# Mutating a minibinder against the benzoate/toluate 1,2-dioxygenase beta subunit

The target is the beta subunit of benzoate/toluate 1,2-dioxygenase from Novosphingobium.

Target sequence: MSQALTYEAARDLLYREALLMDSGRYAEWLALFTPDIEFWMPTWRDEVTLSDDPDRELSLIYYRGRRNLEDRIMRLQSGLSVASSPTPRVVHQVSNILVTDAELGAVSAAFTCHRFDVRMDRADVFFGRYEYRLVHAEAGWSIARKKIILLNDTIPTVVDINAI

Starting binder sequence: GNSQDVTARVYRPGSDDVALLLNMEVGRNRLNAVVYKGDDPDSEPIAESDIYRAFFLAKSQMSEDEIEEFVRQAAQQVLGTDDVDIDLEIE

The two are predicted to dock like this:
Amino acid sequence: MSQALTYEAARDLLYREALLMDSGRYAEWLALFTPDIEFWMPTWRDEVTLSDDPDRELSLIYYRGRRNLEDRIMRLQSGLSVASSPTPRVVHQVSNILVTDAELGAVSAAFTCHRFDVRMDRADVFFGRYEYRLVHAEAGWSIARKKIILLNDTIPTVVDINAI
Amino acid sequence: GNSQDVTARVYRPGSDDVALLLNMEVGRNRLNAVVYKGDDPDSEPIAESDIYRAFFLAKSQMSEDEIEEFVRQAAQQVLGTDDVDIDLEIE
């Protein structure tokens, strides 16, 4: 039933996720996630401590369920976000990919996202770490959990989903 | 520096009842929030946060739109939906 995760499968999925987001191919991006996806970017409580309980502490981003991701993507596409501007140009560079538990489908990675806001003529960088749980289904590997640890939580505005 | 005290009331569409009440202090490098179910600040909080945001050192204040977006993201987390109406009182 369950398969052990290979490095190649993990790498290909993480690179595909980044490409789809960078290309604005949001329907395909959404299809990478399981229906019960947990998508989480915790806050920092202080200079060294991440929040660790999304049931009792607010997060920078926390979605449970693919429907919530879909609703967020629809808001991004409609221009109803706080910025109300054209979608910025983004590119994600994903590196240091390690399968940390092949049986559980655990993967860690580093990321850097470069974002260019064409209207404001401003470039921003967001960087940190990803922690994934991947599961195998009939269509291949899917993302059941994505945790984003934003290391430079000094951000120029409210962060949007396409920059992390 | 200066901080803003924010009271946010969150309503589900078509409801007169407050679904969430947020009491917030928004400062230069920190955001504190206490979240209640319903319009009852004497009740037990259902979520709390003390958020360190070094980002605020580069800005003097969050705009009302930025505060509203933060509250909407909190509603997404706590209620499971961002389809809400938000009423802000900023002091």

All structures and binding effects described here are computed predictions, not experimental measurements.

## 1. Variant E69->K

From what the model says, E69->K likely diminishes binding severely. In the starting design, the first template, E69 on binder helix 1 forms a salt bridge with target R75. With lysine there, the binder cannot be placed reliably on the target. A plausible cause is that reversing the charge turns attraction to the arginine into repulsion. The mutation is dropped.

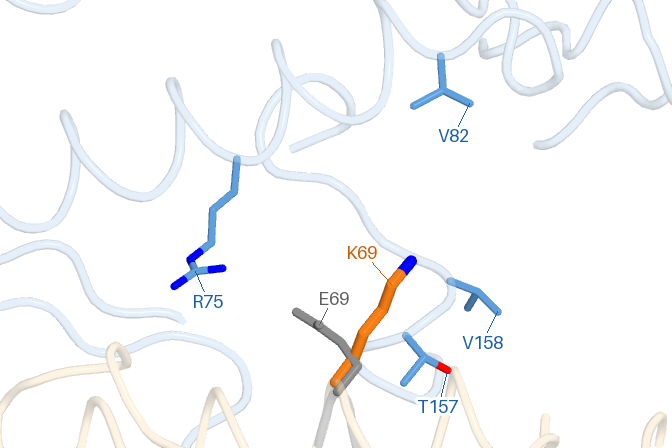
Binder mutation E69->K, with the old side chain in gray, the new one in orange, and target R75, V82, T157 and V158 in blue. Each close-up shows one of several predicted models, with close polar atoms joined by dashes; the discussion ignores those that don't recur across predictions.

## 2. Variant V35->I, S49->V, D50->V

With V35->I, S49->V and D50->V together, predicted binding goes down sharply. In the template, V35 on strand 3 and S49 on strand 4 rest against target L58, while binder D50 only grazes target W44 and R45. The variant yields no dependable complex. Bulkier side chains may crowd target L58, but no single mutation can be blamed, and none is kept.

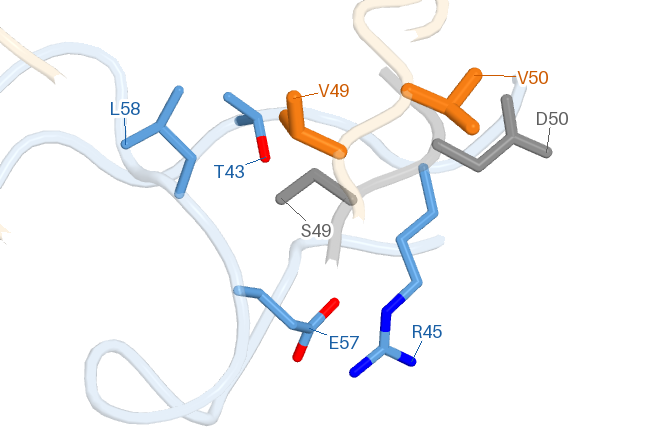
S49->V and D50->V beside target T43, R45, E57 and L58.

## 3. Variant L57->F

The computed outcome of L57->F for engagement of the target is an improvement. Neither side chain at this binder loop position makes lasting contact with the target. Nearby, however, binder R53 gains a salt bridge with target D153, and binder F55 settles against target L60. The effect therefore seems indirect, perhaps through a change in how the loop sits. This variant becomes the template.

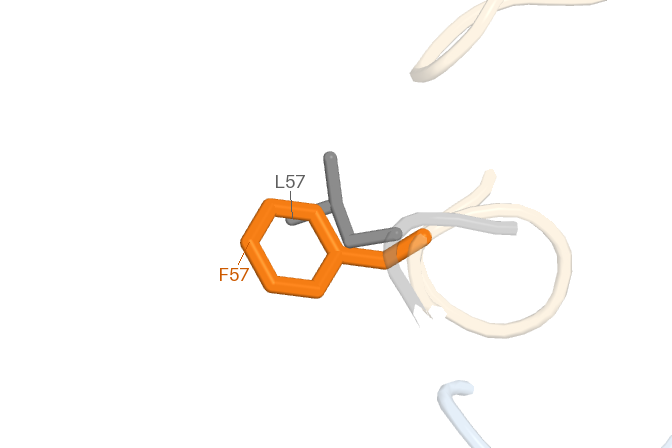
L57->F, with no target residue near enough to be drawn.

## 4. Variant D50->S

With D50->S, the modelled binder may well bind the target more avidly. On strand 4, serine only brushes target W44 and R45, as aspartate does, so the contacts do not explain the gain. The template now carries both L57->F and D50->S.

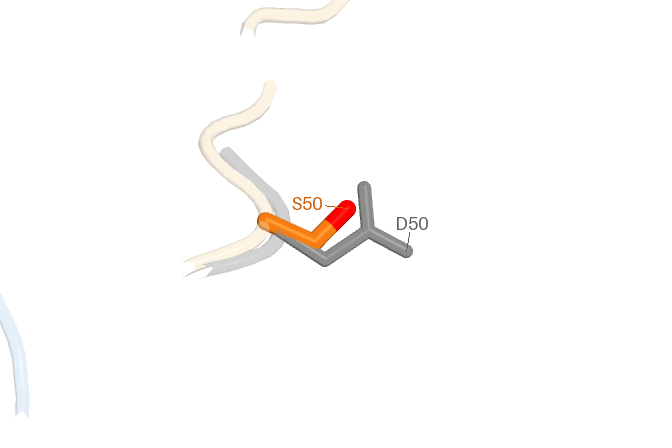
D50->S, with no target residue within drawing range.

## 5. Variant I51->L

I51->L is predicted to leave the binder holding the target far less tightly. I51 on binder strand 4 packs against target T43, whereas leucine merely skims target W44. Along the same strand, A47 loses contact with target R56, and S49 loses its hydrogen bond to the backbone of target L58. Since the two side chains are isomers, shape is the likely issue: beta-branched isoleucine favors a strand and may keep this one seated. The template retains I51.

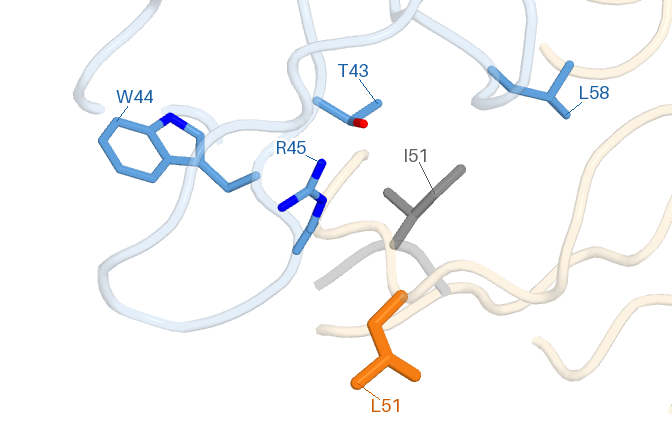
I51->L beside target T43, W44, R45 and L58.

## 6. Variant A74->I

According to the model, A74->I likely diminishes binding. Both side chains contact target L58 from helix 1, but in the variant binder F70 parts from that leucine and binder A47 from target R56. Binder E69 gains a salt bridge with target R72, while binder Q76 packs against that arginine and hydrogen bonds to the backbone of target N68. The larger side chain may shift the helix, with the new contacts failing to repay those lost. Alanine stays.

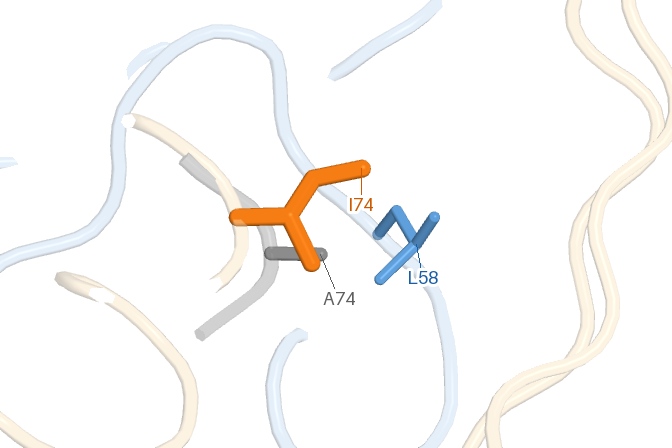
A74->I next to target L58.

## 7. Variant Q77->V

What happens to predicted binding with Q77->V is that it falls steeply. Q77 on binder helix 1 hydrogen bonds to the backbone of target P54, E57 and S59 and lies against target L58 and Y62. The valine variant has no reliable binding arrangement. A glutamine amide can both donate and accept hydrogen bonds, so the short, nonpolar valine presumably removes an anchor in this target loop. The template is unchanged.

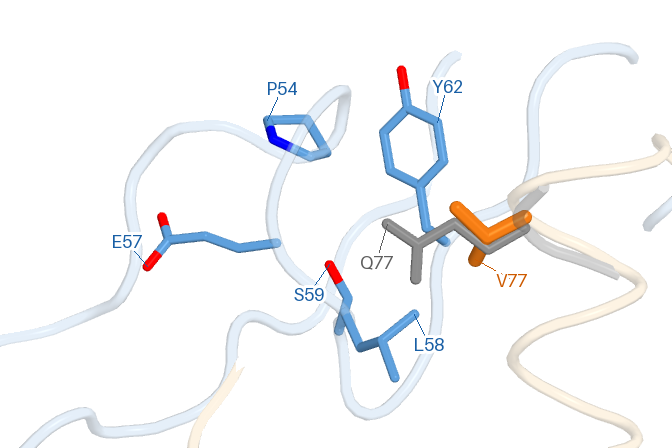
Q77->V superimposed on the template's pose, with target P54, E57, L58, S59 and Y62.

## 8. Variant M62->Q

For engagement of the target, the predicted outcome of M62->Q is essentially no change. Neither residue holds a persistent target contact from this binder loop, which fits the neutral result. Binder Q76 picks up a hydrogen bond to the backbone of target N68 without evident benefit. The mutation is not carried forward.

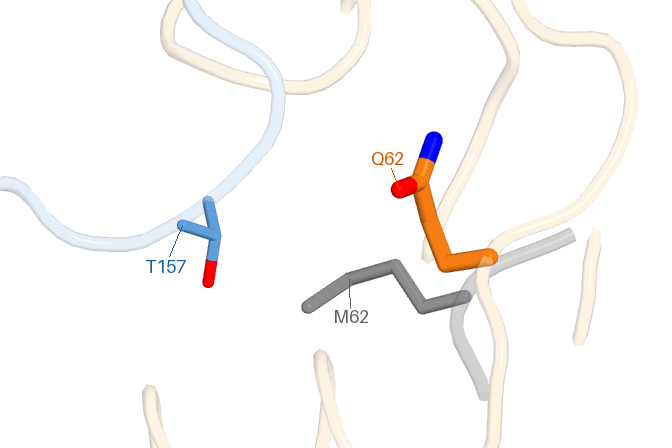
M62->Q shown with target T157.

## 9. Variant Q73->F

With Q73->F, the binder is expected to bind much less avidly. Q73 on binder helix 1 lightly touches target L60 and V159, and phenylalanine makes only glancing contact with target L60, R72 and T157. Meanwhile, binder E69 loses its packing with target V158, and binder Q76 its packing with target N68. The ring apparently finds no snug hydrophobic site and disturbs its neighbors. The template stands.

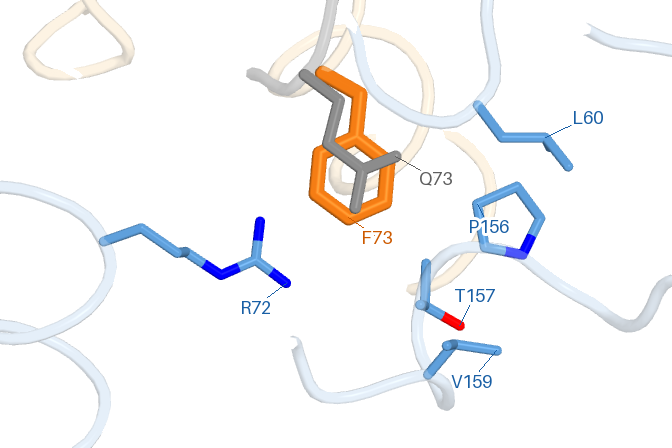
Q73->F among target L60, R72, P156, T157 and V159.

## 10. Variant S49->T, I51->L, M62->Q

In the model, S49->T, I51->L and M62->Q together leave the binder far less tightly bound. Binder T49 still packs against target L58 but lacks serine's hydrogen bond to its backbone. Binder L51 only grazes target T43 and W44, and position 62 remains without a steady partner. Strand 4 seems to slip: its A47 moves from target R56 to L58, and its E48 gains a backbone hydrogen bond with that leucine. I51->L, very damaging alone, could account for the loss, and the share of S49->T cannot be separated here. None of these mutations is adopted.

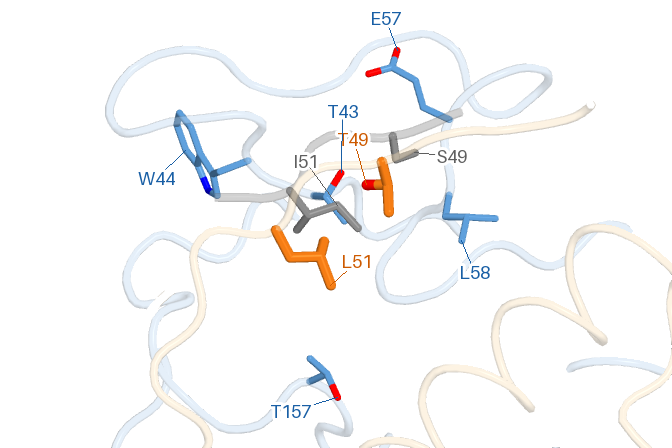
I51->L and S49->T with target T43, W44, E57, L58 and T157.

## 11. Variant E48->P

From what the model says, E48->P likely weakens binding greatly. E48 on binder strand 4 pairs with target R56 through a hydrogen bond between their backbones, whereas proline scarcely reaches that residue. Binder A47 also loses target R56, and binder R30 loses its hydrogen bond to the backbone of target R45. A new hydrogen bond from binder E66 to target T157 does not compensate. Proline lacks an amide hydrogen and restricts the backbone, which probably spoils the pairing. E48 is retained.

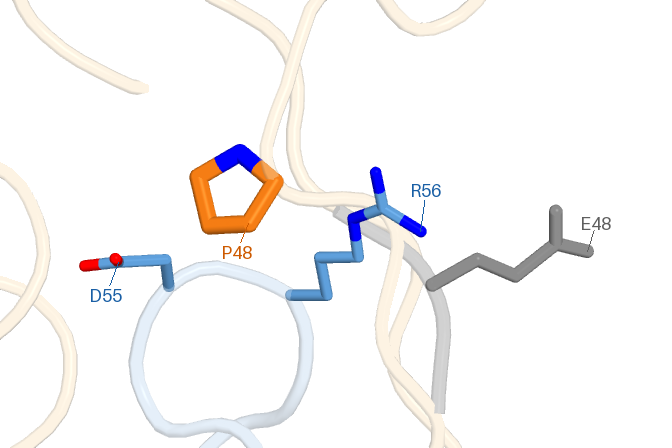
E48->P near target D55 and R56, with the template binder superimposed on the variant's pose.

## 12. Variant Q77->I

With Q77->I, computed binding drops heavily. The model finds no convincing placement for this variant, and isoleucine cannot reproduce glutamine's hydrogen bonds to the backbone of target P54, E57 and S59. As with valine, hydrophobic surface appears to be no substitute for the amide. The template keeps Q77.

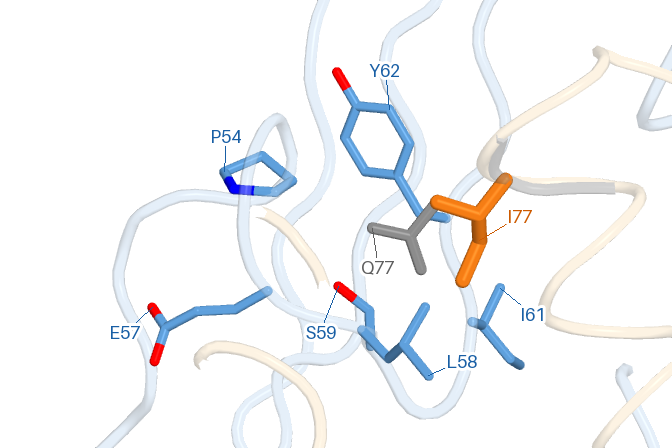
Q77->I superimposed on the template's pose, with target P54, E57, L58, S59, I61 and Y62.

## 13. Variant E66->D, Q73->E, V78->F

The modelled outcome of E66->D, Q73->E and V78->F, all on helix 1, is improved engagement of the target. Where binder Q73 makes only faint contact, E73 hydrogen bonds to target Y63 and forms salt bridges with target R72 and R75. Binder F78 packs against target L58, which valine hardly reaches, while the shorter D66 gives up glutamate's contact with target T157. Elsewhere in the binder, Q76 gains a hydrogen bond to target R75, and I51 gains contact with target L58 as A74 loses it.

A carboxylate facing the arginines and fuller burial of the leucine are both plausible reasons for the gain, though no mutation is tested alone. All three enter the template.

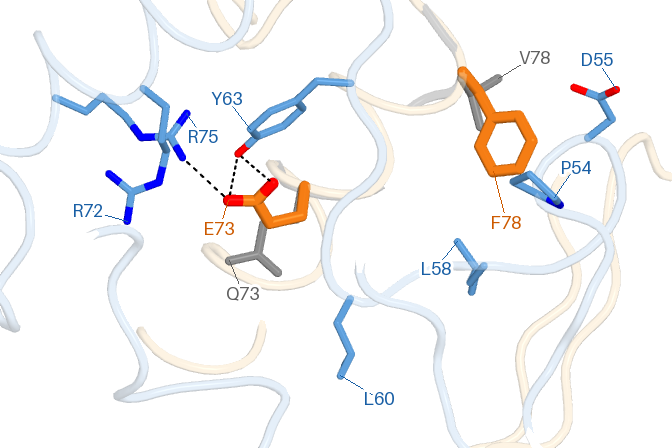
Q73->E and V78->F with target P54, D55, L58, L60, Y63, R72 and R75.

## 14. Variant S49->T

By prediction, S49->T probably leaves the binder bound less tightly. Binder S49 both packs against target L58 and hydrogen bonds to its backbone. Threonine contacts target E57 and L58 but loses the hydrogen bond, as in variant 10. Its extra methyl group may keep the hydroxyl from lining up with the backbone. Serine stays.

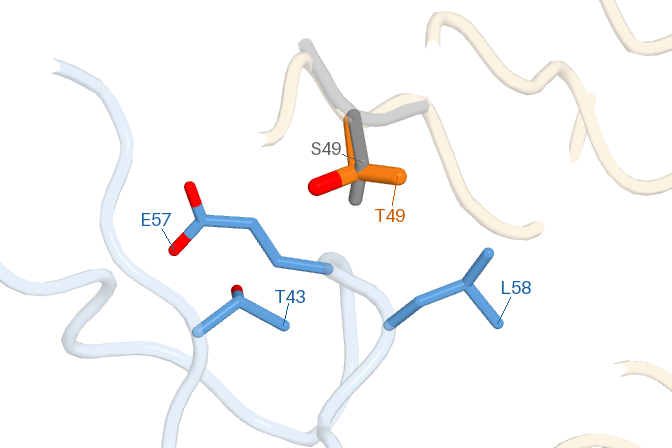
S49->T beside target T43, E57 and L58.

## 15. Variant Q77->Y

The model indicates that Q77->Y likely diminishes binding drastically. In the template, Q77 still grips the backbone of target P54, E57 and S59, whereas the tyrosine variant gives no trustworthy complex. Tyrosine can form hydrogen bonds, but its large, rigid ring probably cannot match the geometry of the amide. The mutation is discarded.

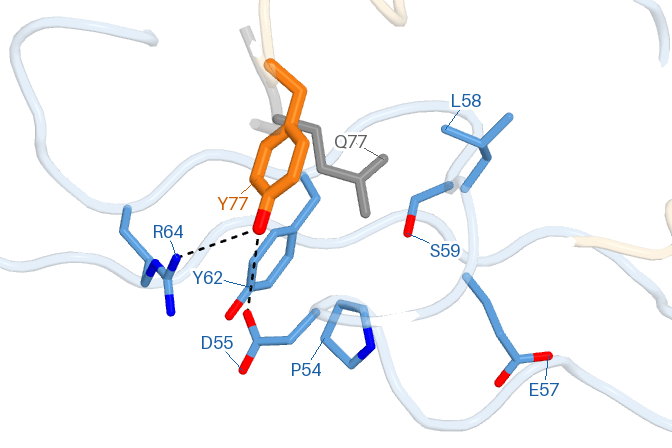
Q77->Y with target P54, D55, E57, L58, S59, Y62 and R64.

## Final design and what the target favors

The best design is variant 13, which carries D50->S, L57->F, E66->D, Q73->E and V78->F. It is predicted to bind far better than the starting design, and its interface is modelled with confidence.

Final binder sequence: GNSQDVTARVYRPGSDDVALLLNMEVGRNRLNAVVYKGDDPDSEPIAESSIYRAFFFAKSQMSEDDIEEFVREAAQQFLGTDDVDIDLEIE

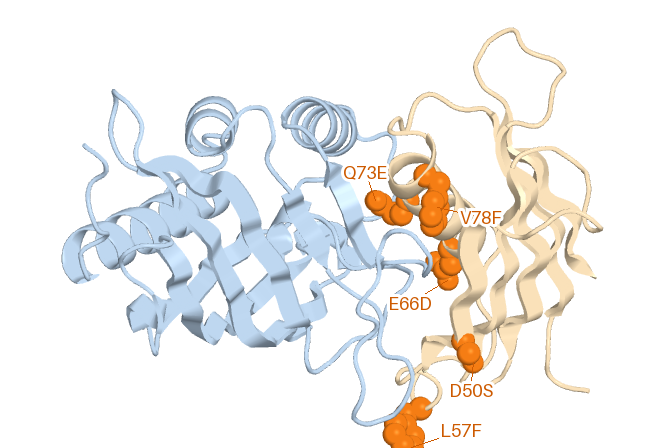
The final complex, with the target in pale blue, the binder in pale orange, and side chains that differ from the start as orange spheres.

The predictions favor a binder built around the target loop from P54 to S59. Binder position 77 calls for glutamine to hydrogen bond to that backbone, and valine, isoleucine and tyrosine are all strongly disfavored. Binder V35, I51, F70 and F78 give target L58 a hydrophobic surround, although added bulk is not always welcome: alanine is preferred to isoleucine at binder position 74.

On binder strand 4, the predictions favor intact backbone pairing of E48 with target R56, serine over threonine at 49, and isoleucine over leucine at 51. Proline at 48 is best avoided. Binder Y52, never mutated here, pairs with the backbone of target W44. Binder S50 and F57 are also favored despite little direct contact.

Facing target R72 and R75, the predictions favor acidic and polar side chains, supplied in the final binder by E73, Q76 and D82, although the benefit of E73 is seen only together with D66 and F78. On this face of the binder, they argue against lysine at 69 and phenylalanine at 73.